# Sequence changes in a minibinder against a Halothiobacillus DUF1840 protein

The target was a DUF1840 domain-containing protein from an unclassified Halothiobacillus, possibly a single domain of it.

Target sequence: MPQINPDEENFIMVTFTCRADASITMSEKDAFSMLEIMGQDTIVPGSILEADVPEAFHRLEAAIDARNSANPVKESAEKDILKGTVHLAQALVDLFAAAVKNQCNVTWFESSSLI

Starting binder sequence: QKRRRELRRSLFKLIKSLPISEEAKKIAFELLAILVQDGKKNSLKTLEEPRKEGQEAIDFYREKYKSPESKESVEEAEEAFEKAYEIYRKEVLQ

In silico complex, binder last:
């Protein structure tokens, strides 16, 4: 029996969105990395309620800023989840900035076949 | 933990299987995600706040969507959400 089913294991996509018409889609692996940075459980689907959105936004910004600080003490570098995904983190920061401005929740869900 | 993940997936599948528009499904998925996230707060005794947030999202879509087809999609999404909400409430609160 072939065990290869890439759509179920490696190609599940996750879309983050808010009612301000902001959205970004990424792989499930990358989405889990972003959720960990924001202090969220890696559960899909999910949401961050409007009251908690500013903290998640600040955590994303802090992770990007830590990467830009270049070669700090190395314990943080081994947990630098942003290597190779900084463009995704920046796009997510833009989505969260819109959510802060419009005071809306951020939600995420599987989008593997609808888009 | 595993039980809640399975419940979330089954509610997602329920909405996906309904004979409603793709736009209605997208709205219903957002409402469901709001509903199931409430457990993060460790206050699982009431669904009042996530229900309120869900209604605010429905009201937003009613104001944003102008065409008769889009307004029908919002109504379909609300009905689908109510079905999922009753299942979730019974499994979480009872």
């Amino acid at each position: 029996m072939p065990q290869i089913n890439p759509d179920e294991e490696n190609f599940i996509m996750v879309t983050f969105t808010c009612r301000a018409d902001a959205s970004i889609t990424m792989s499930e692996k990358d989405a889990f990395s972003m959720l960990e940075i924001m202090g969220q459980d890696t559960i899909v689907p999910g949401s961050i309620l409007e009251a908690d959105v500013p903290e998640a936004f600040h955590r994303l910004e802090a992770a990007i800023d830590a990467r830009n600080s270049a070669n700090p003490v190395k314990e943080s570098a081994e947990k630098d989840i942003l290597k190779g995904t900084v463009h995704l983190a920046q796009a997510l920061v833009d989505l969260f900035a819109a959510a802060v401005k419009n005071q809306c929740n951020v939600t995420w869900f599987e989008s593997s076949s609808l888009i | 933990q595993k039980r809640r993940r399975e419940l979330r997936r089954s509610l997602f599948k329920l909405i996906k299987s309904l004979p409603i528009s793709e736009e209605a499904k997208k709205i219903a998925f957002e409402l469901l995600a709001i509903l199931v996230q409430d457990g993060k707060k460790n206050s699982l005794k009431t669904l009042e706040e996530p229900r309120k947030e869900g209604q605010e999202a429905i009201d937003f879509y009613r104001e944003k969507y102008k065409s008769p087809e889009s307004k029908e999609s919002v109504e379909e999404a609300e009905e689908a959400f109510e079905k999922a909400y009753e299942i979730y409430r019974k499994e979480v609160l009872q």

All structures and effects on binding reported here were computed, not measured.

## 1. p.Glu22Arg and p.Tyr61Leu

The first candidate changed binder Glu22 (helix 2) and Tyr61 (helix 3), whose contacts were unknown because the starting design could not be docked reliably. Predicted affinity following both changes, with the starting design as reference, decreased. The candidate's placement was also uncertain, leaving the decline unexplained, and the starting design remained the running best.

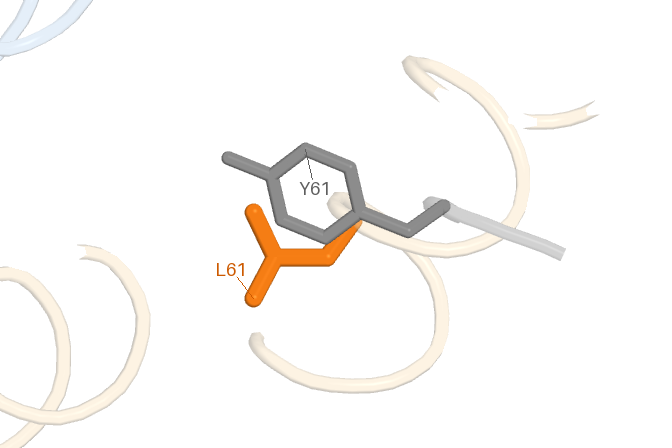
Close-up of p.Tyr61Leu, with the old binder overlaid on the new pose and no target residue near enough to draw; close-ups show old side chains in gray, new ones in orange and target residues in blue. Dashes in these pictures mark polar contacts in a single prediction; the discussion ignores those that don't recur across predictions.

## 2. p.Phe29Tyr and p.Ser70Glu

Binder Phe29 (helix 2) and Ser70 (helix 4) likewise had no assignable contacts. Once both changes were in the sequence, predicted affinity was about unchanged. Tyr29 lay against target Phe109, while Glu70 found no lasting partner. Neither change was kept.

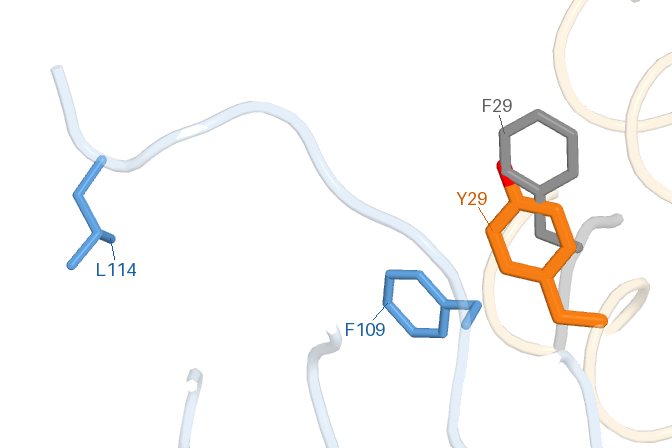
p.Phe29Tyr with target Phe109 and Leu114.

## 3. p.Gln37Thr

Binder Gln37 occupied a loop after helix 2, with no established contacts. Against the running best, p.Gln37Thr was predicted to bind more strongly and was carried forward. Thr37 hydrogen-bonded to the backbone and side chain of target Ser47 and rested against target Leu49. Its short side chain, bearing a hydroxyl and a methyl group, probably suited this mixed polar and nonpolar strand edge.

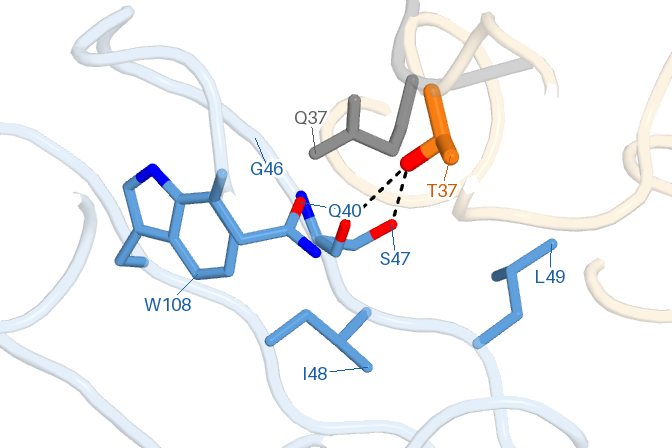
p.Gln37Thr with target Gln40, Gly46, Ser47, Ile48, Leu49 and Trp108.

## 4. p.Glu63Lys

Binder Glu63 (helix 3) had no persistent target contact. Predicted affinity following p.Glu63Lys was roughly maintained relative to the running best. Lys63 also stayed clear of the target, which probably made the charge reversal unimportant. Binder Arg8 lost its hydrogen bond to the target Pro45 backbone at no evident cost. The change was not retained.

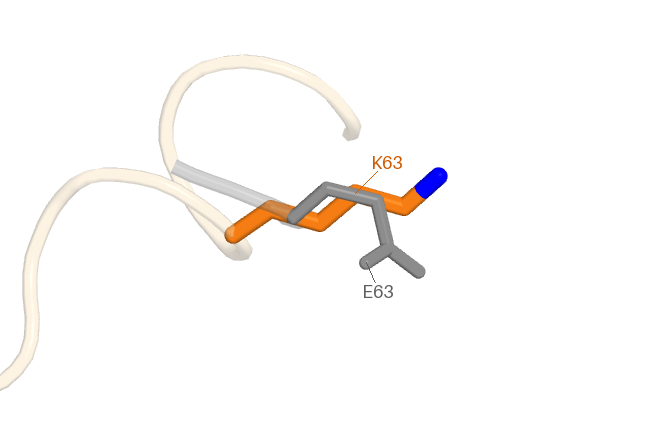
p.Glu63Lys, with no target residue near enough to draw.

## 5. p.Arg8Lys

Binder Arg8 (helix 1) leaned on target Ile43 and hydrogen-bonded to the target Pro45 backbone. With p.Arg8Lys in the sequence, predicted affinity was lower. The binder could no longer be placed reliably, although lysine preserved the charge. Loss of the hydrogen bond was an unconvincing explanation, since candidate 4 had tolerated it. Arg8 was kept.

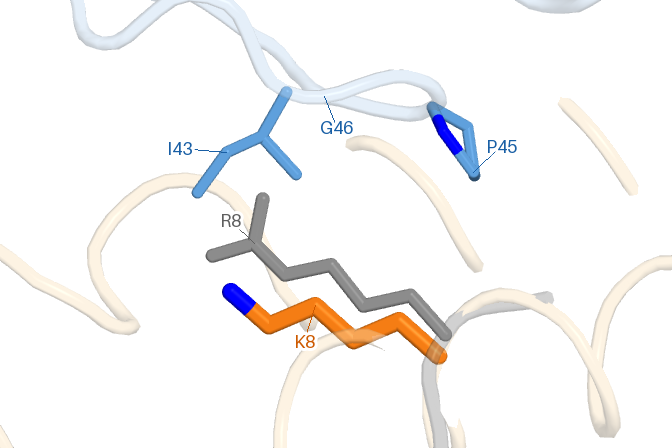
p.Arg8Lys overlaid on the earlier pose, with target Ile43, Pro45 and Gly46.

## 6. p.Ala57Asp

Binder Ala57 (helix 3) only grazed target Arg19. Compared with the running best, p.Ala57Asp gave stronger predicted binding and was adopted. Asp57 formed a salt bridge with target Arg19, while binder Glu30 and Ile34 gained contact with target Thr17 and Thr107, respectively. Pairing the arginine with a carboxylate probably anchored helix 3 and may have helped seat helix 2.

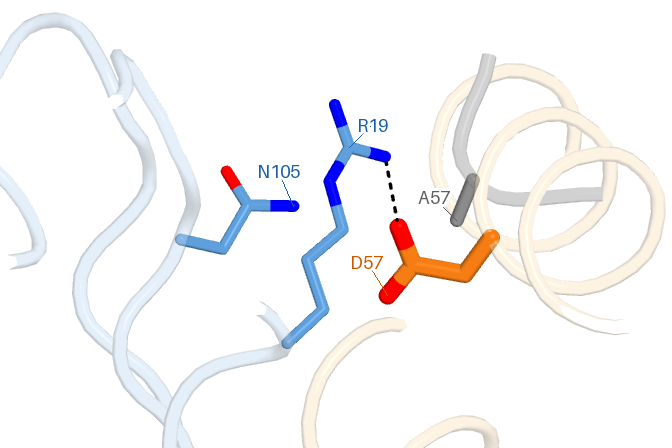
p.Ala57Asp with target Arg19 and Asn105.

## 7. p.Phe12Gln, p.Glu30Gln and p.Glu53Met

Binder Phe12 (helix 1) touched target Glu110, and binder Glu30 (helix 2) touched target Thr17. Binder Glu53 (helix 3) hydrogen-bonded to target Asn105 but lay near the like charge of target Glu50. Predicted affinity following the three changes increased over the running best, and all were carried forward.

Gln12 contacted target Pro45 and Glu110, hydrogen-bonding to the latter's backbone. Gln30 spanned target Thr17 and Phe109, and Met53 met target Leu49. Binder Thr37 lost its bond to the target Ser47 backbone. Reduced charge repulsion and added packing were plausible contributors, but no single change could be credited.

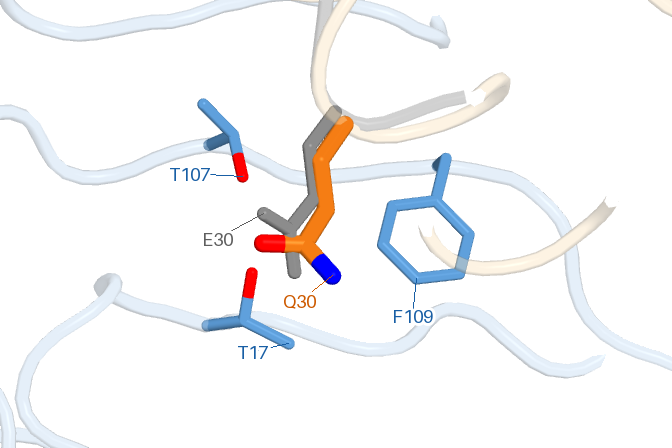
p.Glu30Gln with target Thr17, Thr107 and Phe109.

## 8. p.Val36Tyr and p.Asp57Ala

Binder Val36 (helix 2) sat against target Pro45, and binder Asp57 paired with target Arg19. Once both changes were present, predicted affinity was much lower, and they were discarded. No dependable pose emerged. Alanine could not form the salt bridge, and tyrosine may have crowded the proline, but these effects were not separable.

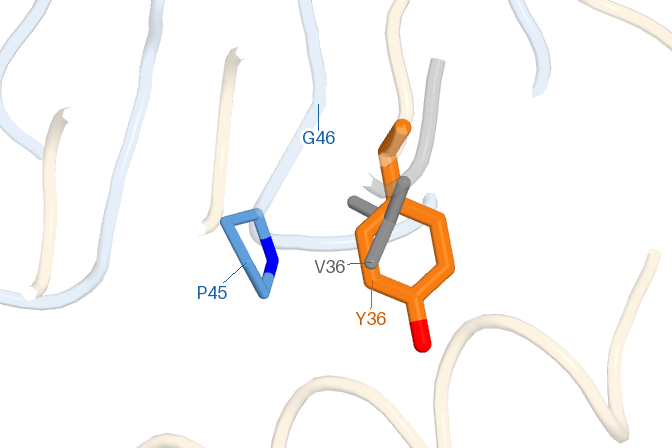
p.Val36Tyr overlaid on the earlier pose, with target Pro45 and Gly46.

## 9. p.Gln1Trp, p.Asn42Ile and p.Phe60Leu

Terminal binder Gln1 had no regular partner. Binder Asn42, in a loop, hydrogen-bonded to the backbones of target Ser47 and Leu49 and touched the leucine, while binder Phe60 (helix 3) lay against target Arg19. Against the running best, this candidate was predicted to be far weaker and was dropped. Its placement was unresolved. Isoleucine lacks asparagine's amide and leucine lacks an aromatic face, so either change could have contributed.

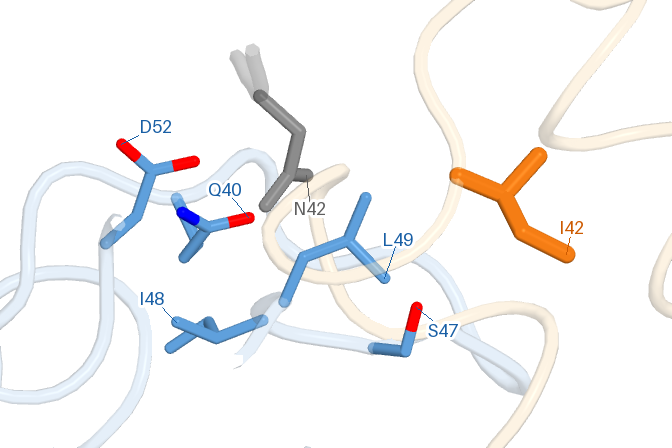
p.Asn42Ile overlaid on the earlier pose, with target Gln40, Ser47, Ile48, Leu49 and Asp52.

## 10. p.Arg5Lys and p.Phe29Tyr

Binder Arg5 (helix 1) hydrogen-bonded to the target Thr42 backbone and touched target Ile43, while binder Phe29 met target Phe109. Predicted affinity following the pair increased, making this the running best. Lys5 kept only the Ile43 contact, and Tyr29 preserved the aromatic pairing. These contacts did not explain the gain. Tyr29 had appeared in the neutral candidate 2, but in another background, so neither change could be singled out.

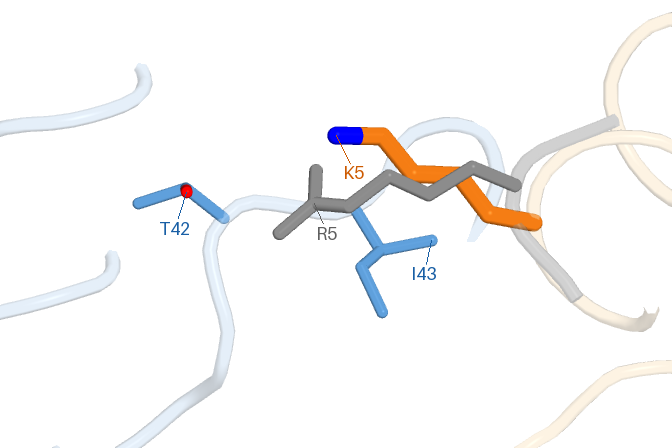
p.Arg5Lys with target Thr42 and Ile43.

## 11. p.Gln30Tyr

Binder Gln30 lay across target Thr17 and Phe109. With p.Gln30Tyr in place, predicted affinity was much lower, and glutamine was retained. Tyr30 contacted target Thr107 instead, and binder Tyr61 parted from target Arg19. Binder Arg8 regained its bond to the target Pro45 backbone and binder Ile34 reached target Asn105, without compensating. The bulky ring probably shifted the binder on a surface better suited to a slender side chain.

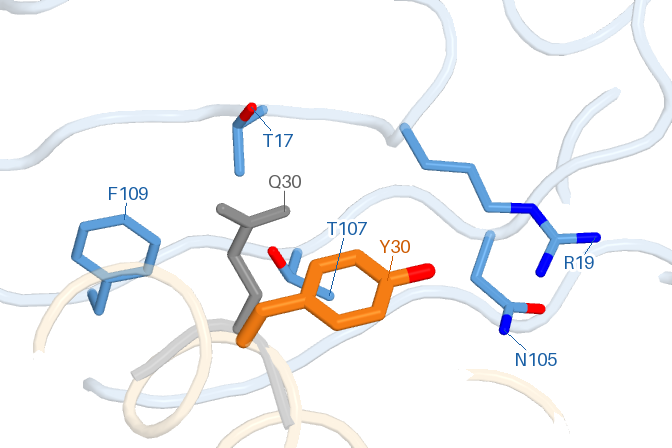
p.Gln30Tyr with target Thr17, Arg19, Asn105, Thr107 and Phe109.

## 12. p.Arg8Ala and p.Ser17Ala

In helix 1, binder Arg8 touched target Ile43 and Pro45, whereas binder Ser17 had no consistent target contact. Compared with the running best, predicted binding was far weaker, and neither change was kept. Ala8 reached only target Pro45, and Ala17 remained unengaged. This small difference in contacts did not readily explain so large a decline.

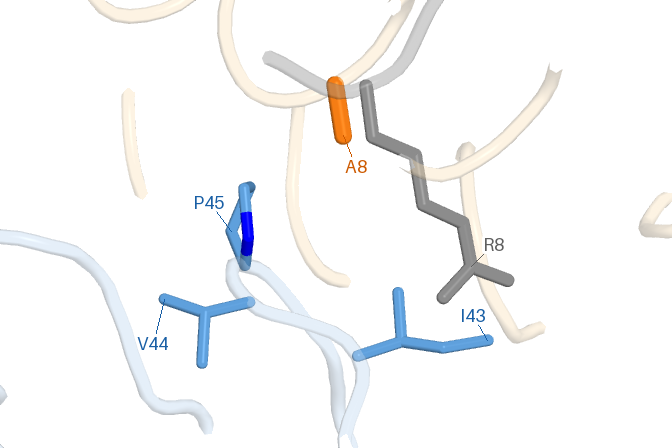
p.Arg8Ala with target Ile43, Val44 and Pro45.

## 13. p.Gln12Ile, p.Gln30Val and p.Ser43Tyr

Binder Gln12 touched target Glu110 and bonded to its backbone, and binder Gln30 met target Thr17 and Phe109. Binder Ser43, in a loop, hydrogen-bonded to target Asp52 through its backbone and side chain. Predicted affinity following these changes decreased sharply, and the running best stood.

Ile12 contacted target Pro45, while Val30 and Tyr43 merely brushed target Thr107 and Leu49, respectively. Binder Asn42 lost its packing with target Leu49, as did binder Tyr61 with target Arg19. The missing hydrogen bonds and looser fit probably acted together.

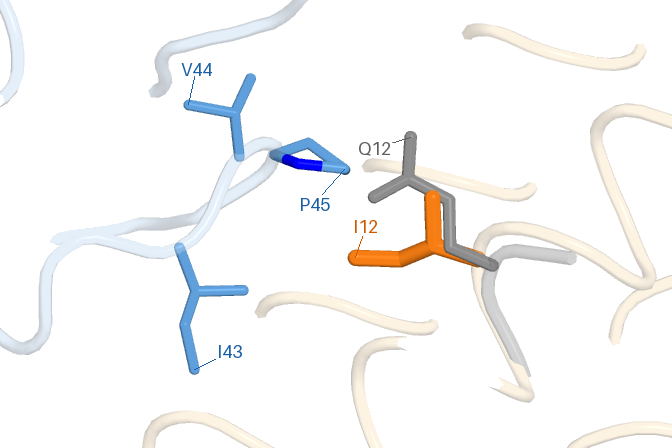
p.Gln12Ile, with the old binder overlaid on the new pose and target Ile43, Val44 and Pro45 drawn.

## 14. p.Arg8Ala

Binder Arg8, in contact with target Ile43 and Pro45, was now changed alone. Once p.Arg8Ala was in the sequence, predicted affinity was essentially unchanged, and it was not adopted. Ala8 again touched only target Pro45. Arginine thus seemed dispensable in this background, implicating p.Ser17Ala or the combination in candidate 12, perhaps through the binder's own conformation.

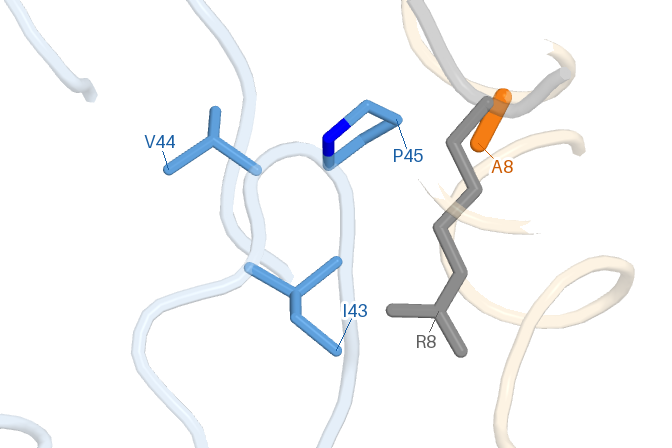
p.Arg8Ala with target Ile43, Val44 and Pro45.

## 15. p.Lys5Glu, p.Gln12Met and p.Asp38Asn

Binder Lys5 touched target Ile43, binder Gln12 bonded to the target Glu110 backbone, and binder loop residue Asp38 lay near the like-charged target Asp41. Against the running best, the candidate was predicted to be weaker and was set aside.

Glu5 scarcely reached target Ile43, Met12 met target Pro45 instead of Glu110, and Asn38 touched target Leu49. Binder Lys40 gained a salt bridge with target Asp41, and binder Thr37 packed against target Ser47. However, binder Thr37 and Asn42 lost their packing with target Leu49, and binder Arg8 left target Pro45. The losses apparently outweighed the improved charge pairing.

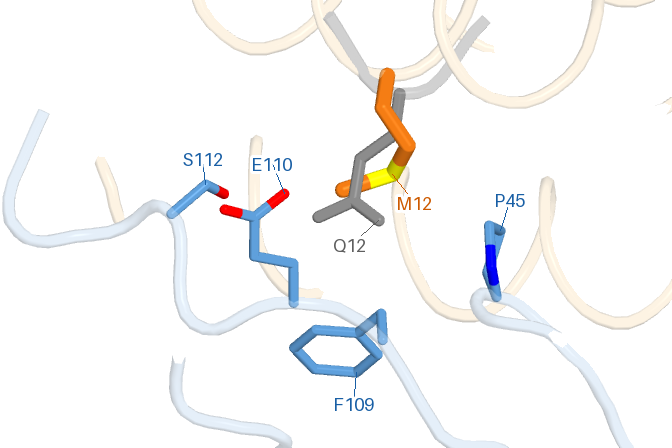
p.Gln12Met with target Pro45, Phe109, Glu110 and Ser112.

## 16. p.Leu32Gln

Binder Leu32 (helix 2) rested against target Pro45. Predicted affinity following p.Leu32Gln decreased relative to the running best, so leucine stayed. Gln32 made only marginal contact with the proline. Binder Gln12 lost its packing with target Glu110 and binder Ala33 its backbone bond to target Ser47, although binder Arg8 bonded to the target Pro45 backbone. The nonpolar proline ring probably favored a hydrophobic neighbor.

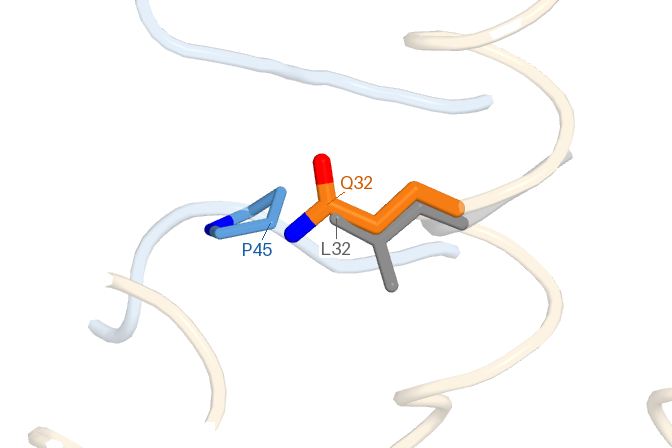
p.Leu32Gln with target Pro45.

## 17. p.Glu56Ala

Binder Glu56 (helix 3) lightly touched target Arg19. With p.Glu56Ala in the sequence, predicted affinity was lower, and the change was rejected. Ala56 had no stable target contact, and binder Gln30 separated from target Phe109. The glutamate may have attracted the arginine even without a salt bridge.

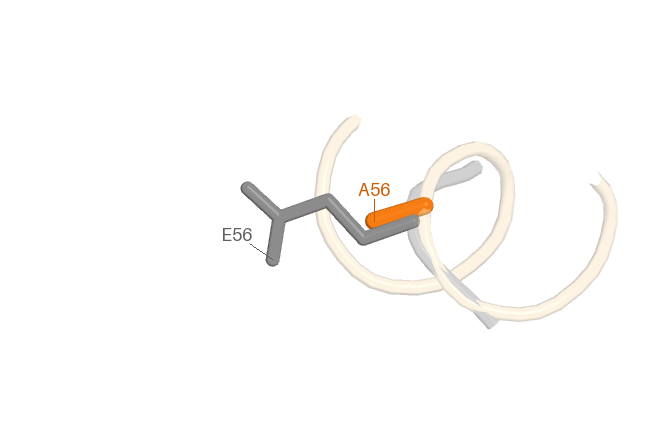
p.Glu56Ala, with no target residue near enough to draw.

## 18. p.Arg8Tyr, p.Arg9Trp and p.Ala33Asn

In helix 1, binder Arg8 touched target Ile43 and Pro45, and binder Arg9 skimmed target Val44. Binder Ala33 (helix 2) nestled against target Gly46 and Thr107, its backbone hydrogen-bonding to target Ser47. Compared with the running best, predicted binding was far weaker, and the changes were discarded. The complex could not be modelled with confidence. Crowding at position 33 was plausible, but the new aromatic residues could also have been responsible.

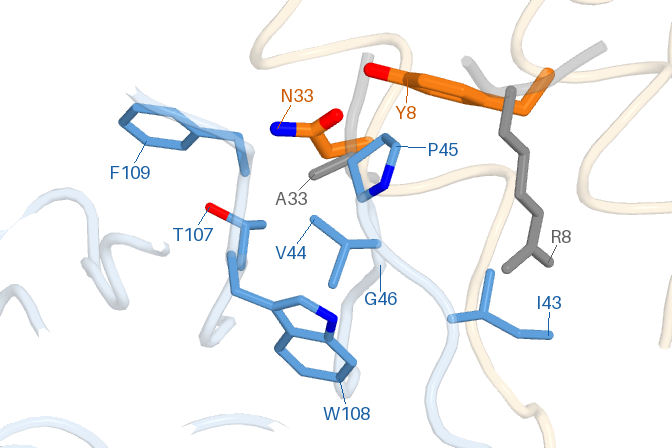
p.Ala33Asn and p.Arg8Tyr with target Ile43, Val44, Pro45, Gly46, Thr107, Trp108 and Phe109.

## Final design and target preferences

Candidate 10 was the overall best, with a confidently modelled interface and far stronger predicted binding than the starting design. It carried p.Arg5Lys, p.Phe12Gln, p.Phe29Tyr, p.Glu30Gln, p.Gln37Thr, p.Glu53Met and p.Ala57Asp.

Final binder sequence: QKRRKELRRSLQKLIKSLPISEEAKKIAYQLLAILVTDGKKNSLKTLEEPRKMGQEDIDFYREKYKSPESKESVEEAEEAFEKAYEIYRKEVLQ

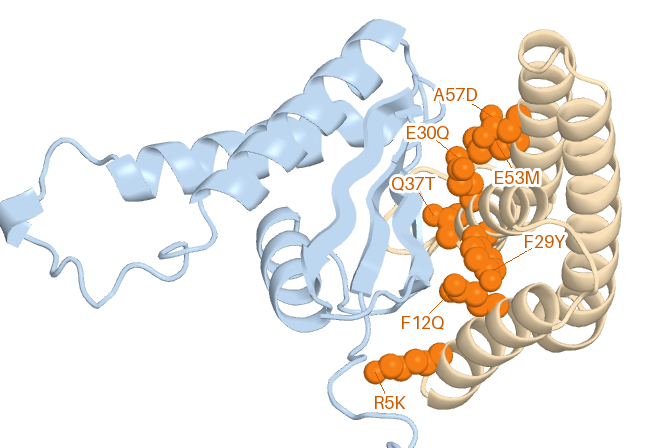
The final complex, with the target in pale blue, the binder in pale orange and side chains differing from the start as orange spheres.

The predictions favored small polar binder residues along the target's Ser47–Asp52 stretch. Thr37 had the clearest support and was again bonded to the target Ser47 backbone in the final model, with binder Asn42 and Ser43 supplying further hydrogen bonds. Around target Arg19, the predictions favored acidic residues at binder positions 57 and 56. Binder Phe60 and Tyr61 also flanked that arginine, and binder Lys64 paired with target Asp21.

In helix 2, hydrophobic Leu32 was preferred beside target Pro45, and slender Gln30 across target Thr17 and Phe109. With less direct evidence, the models supported compact binder Ala33 and Val36, an aromatic residue at position 29, Gln12 for the target Glu110 backbone, and Met53 against target Leu49.

The predictions disfavored tyrosine at binder position 30, glutamine at 32 and loss of the acid at 56. Combinations that enlarged positions 33 or 36, or removed the hydrogen-bonding side chains at 12, 42 or 43, also fared poorly.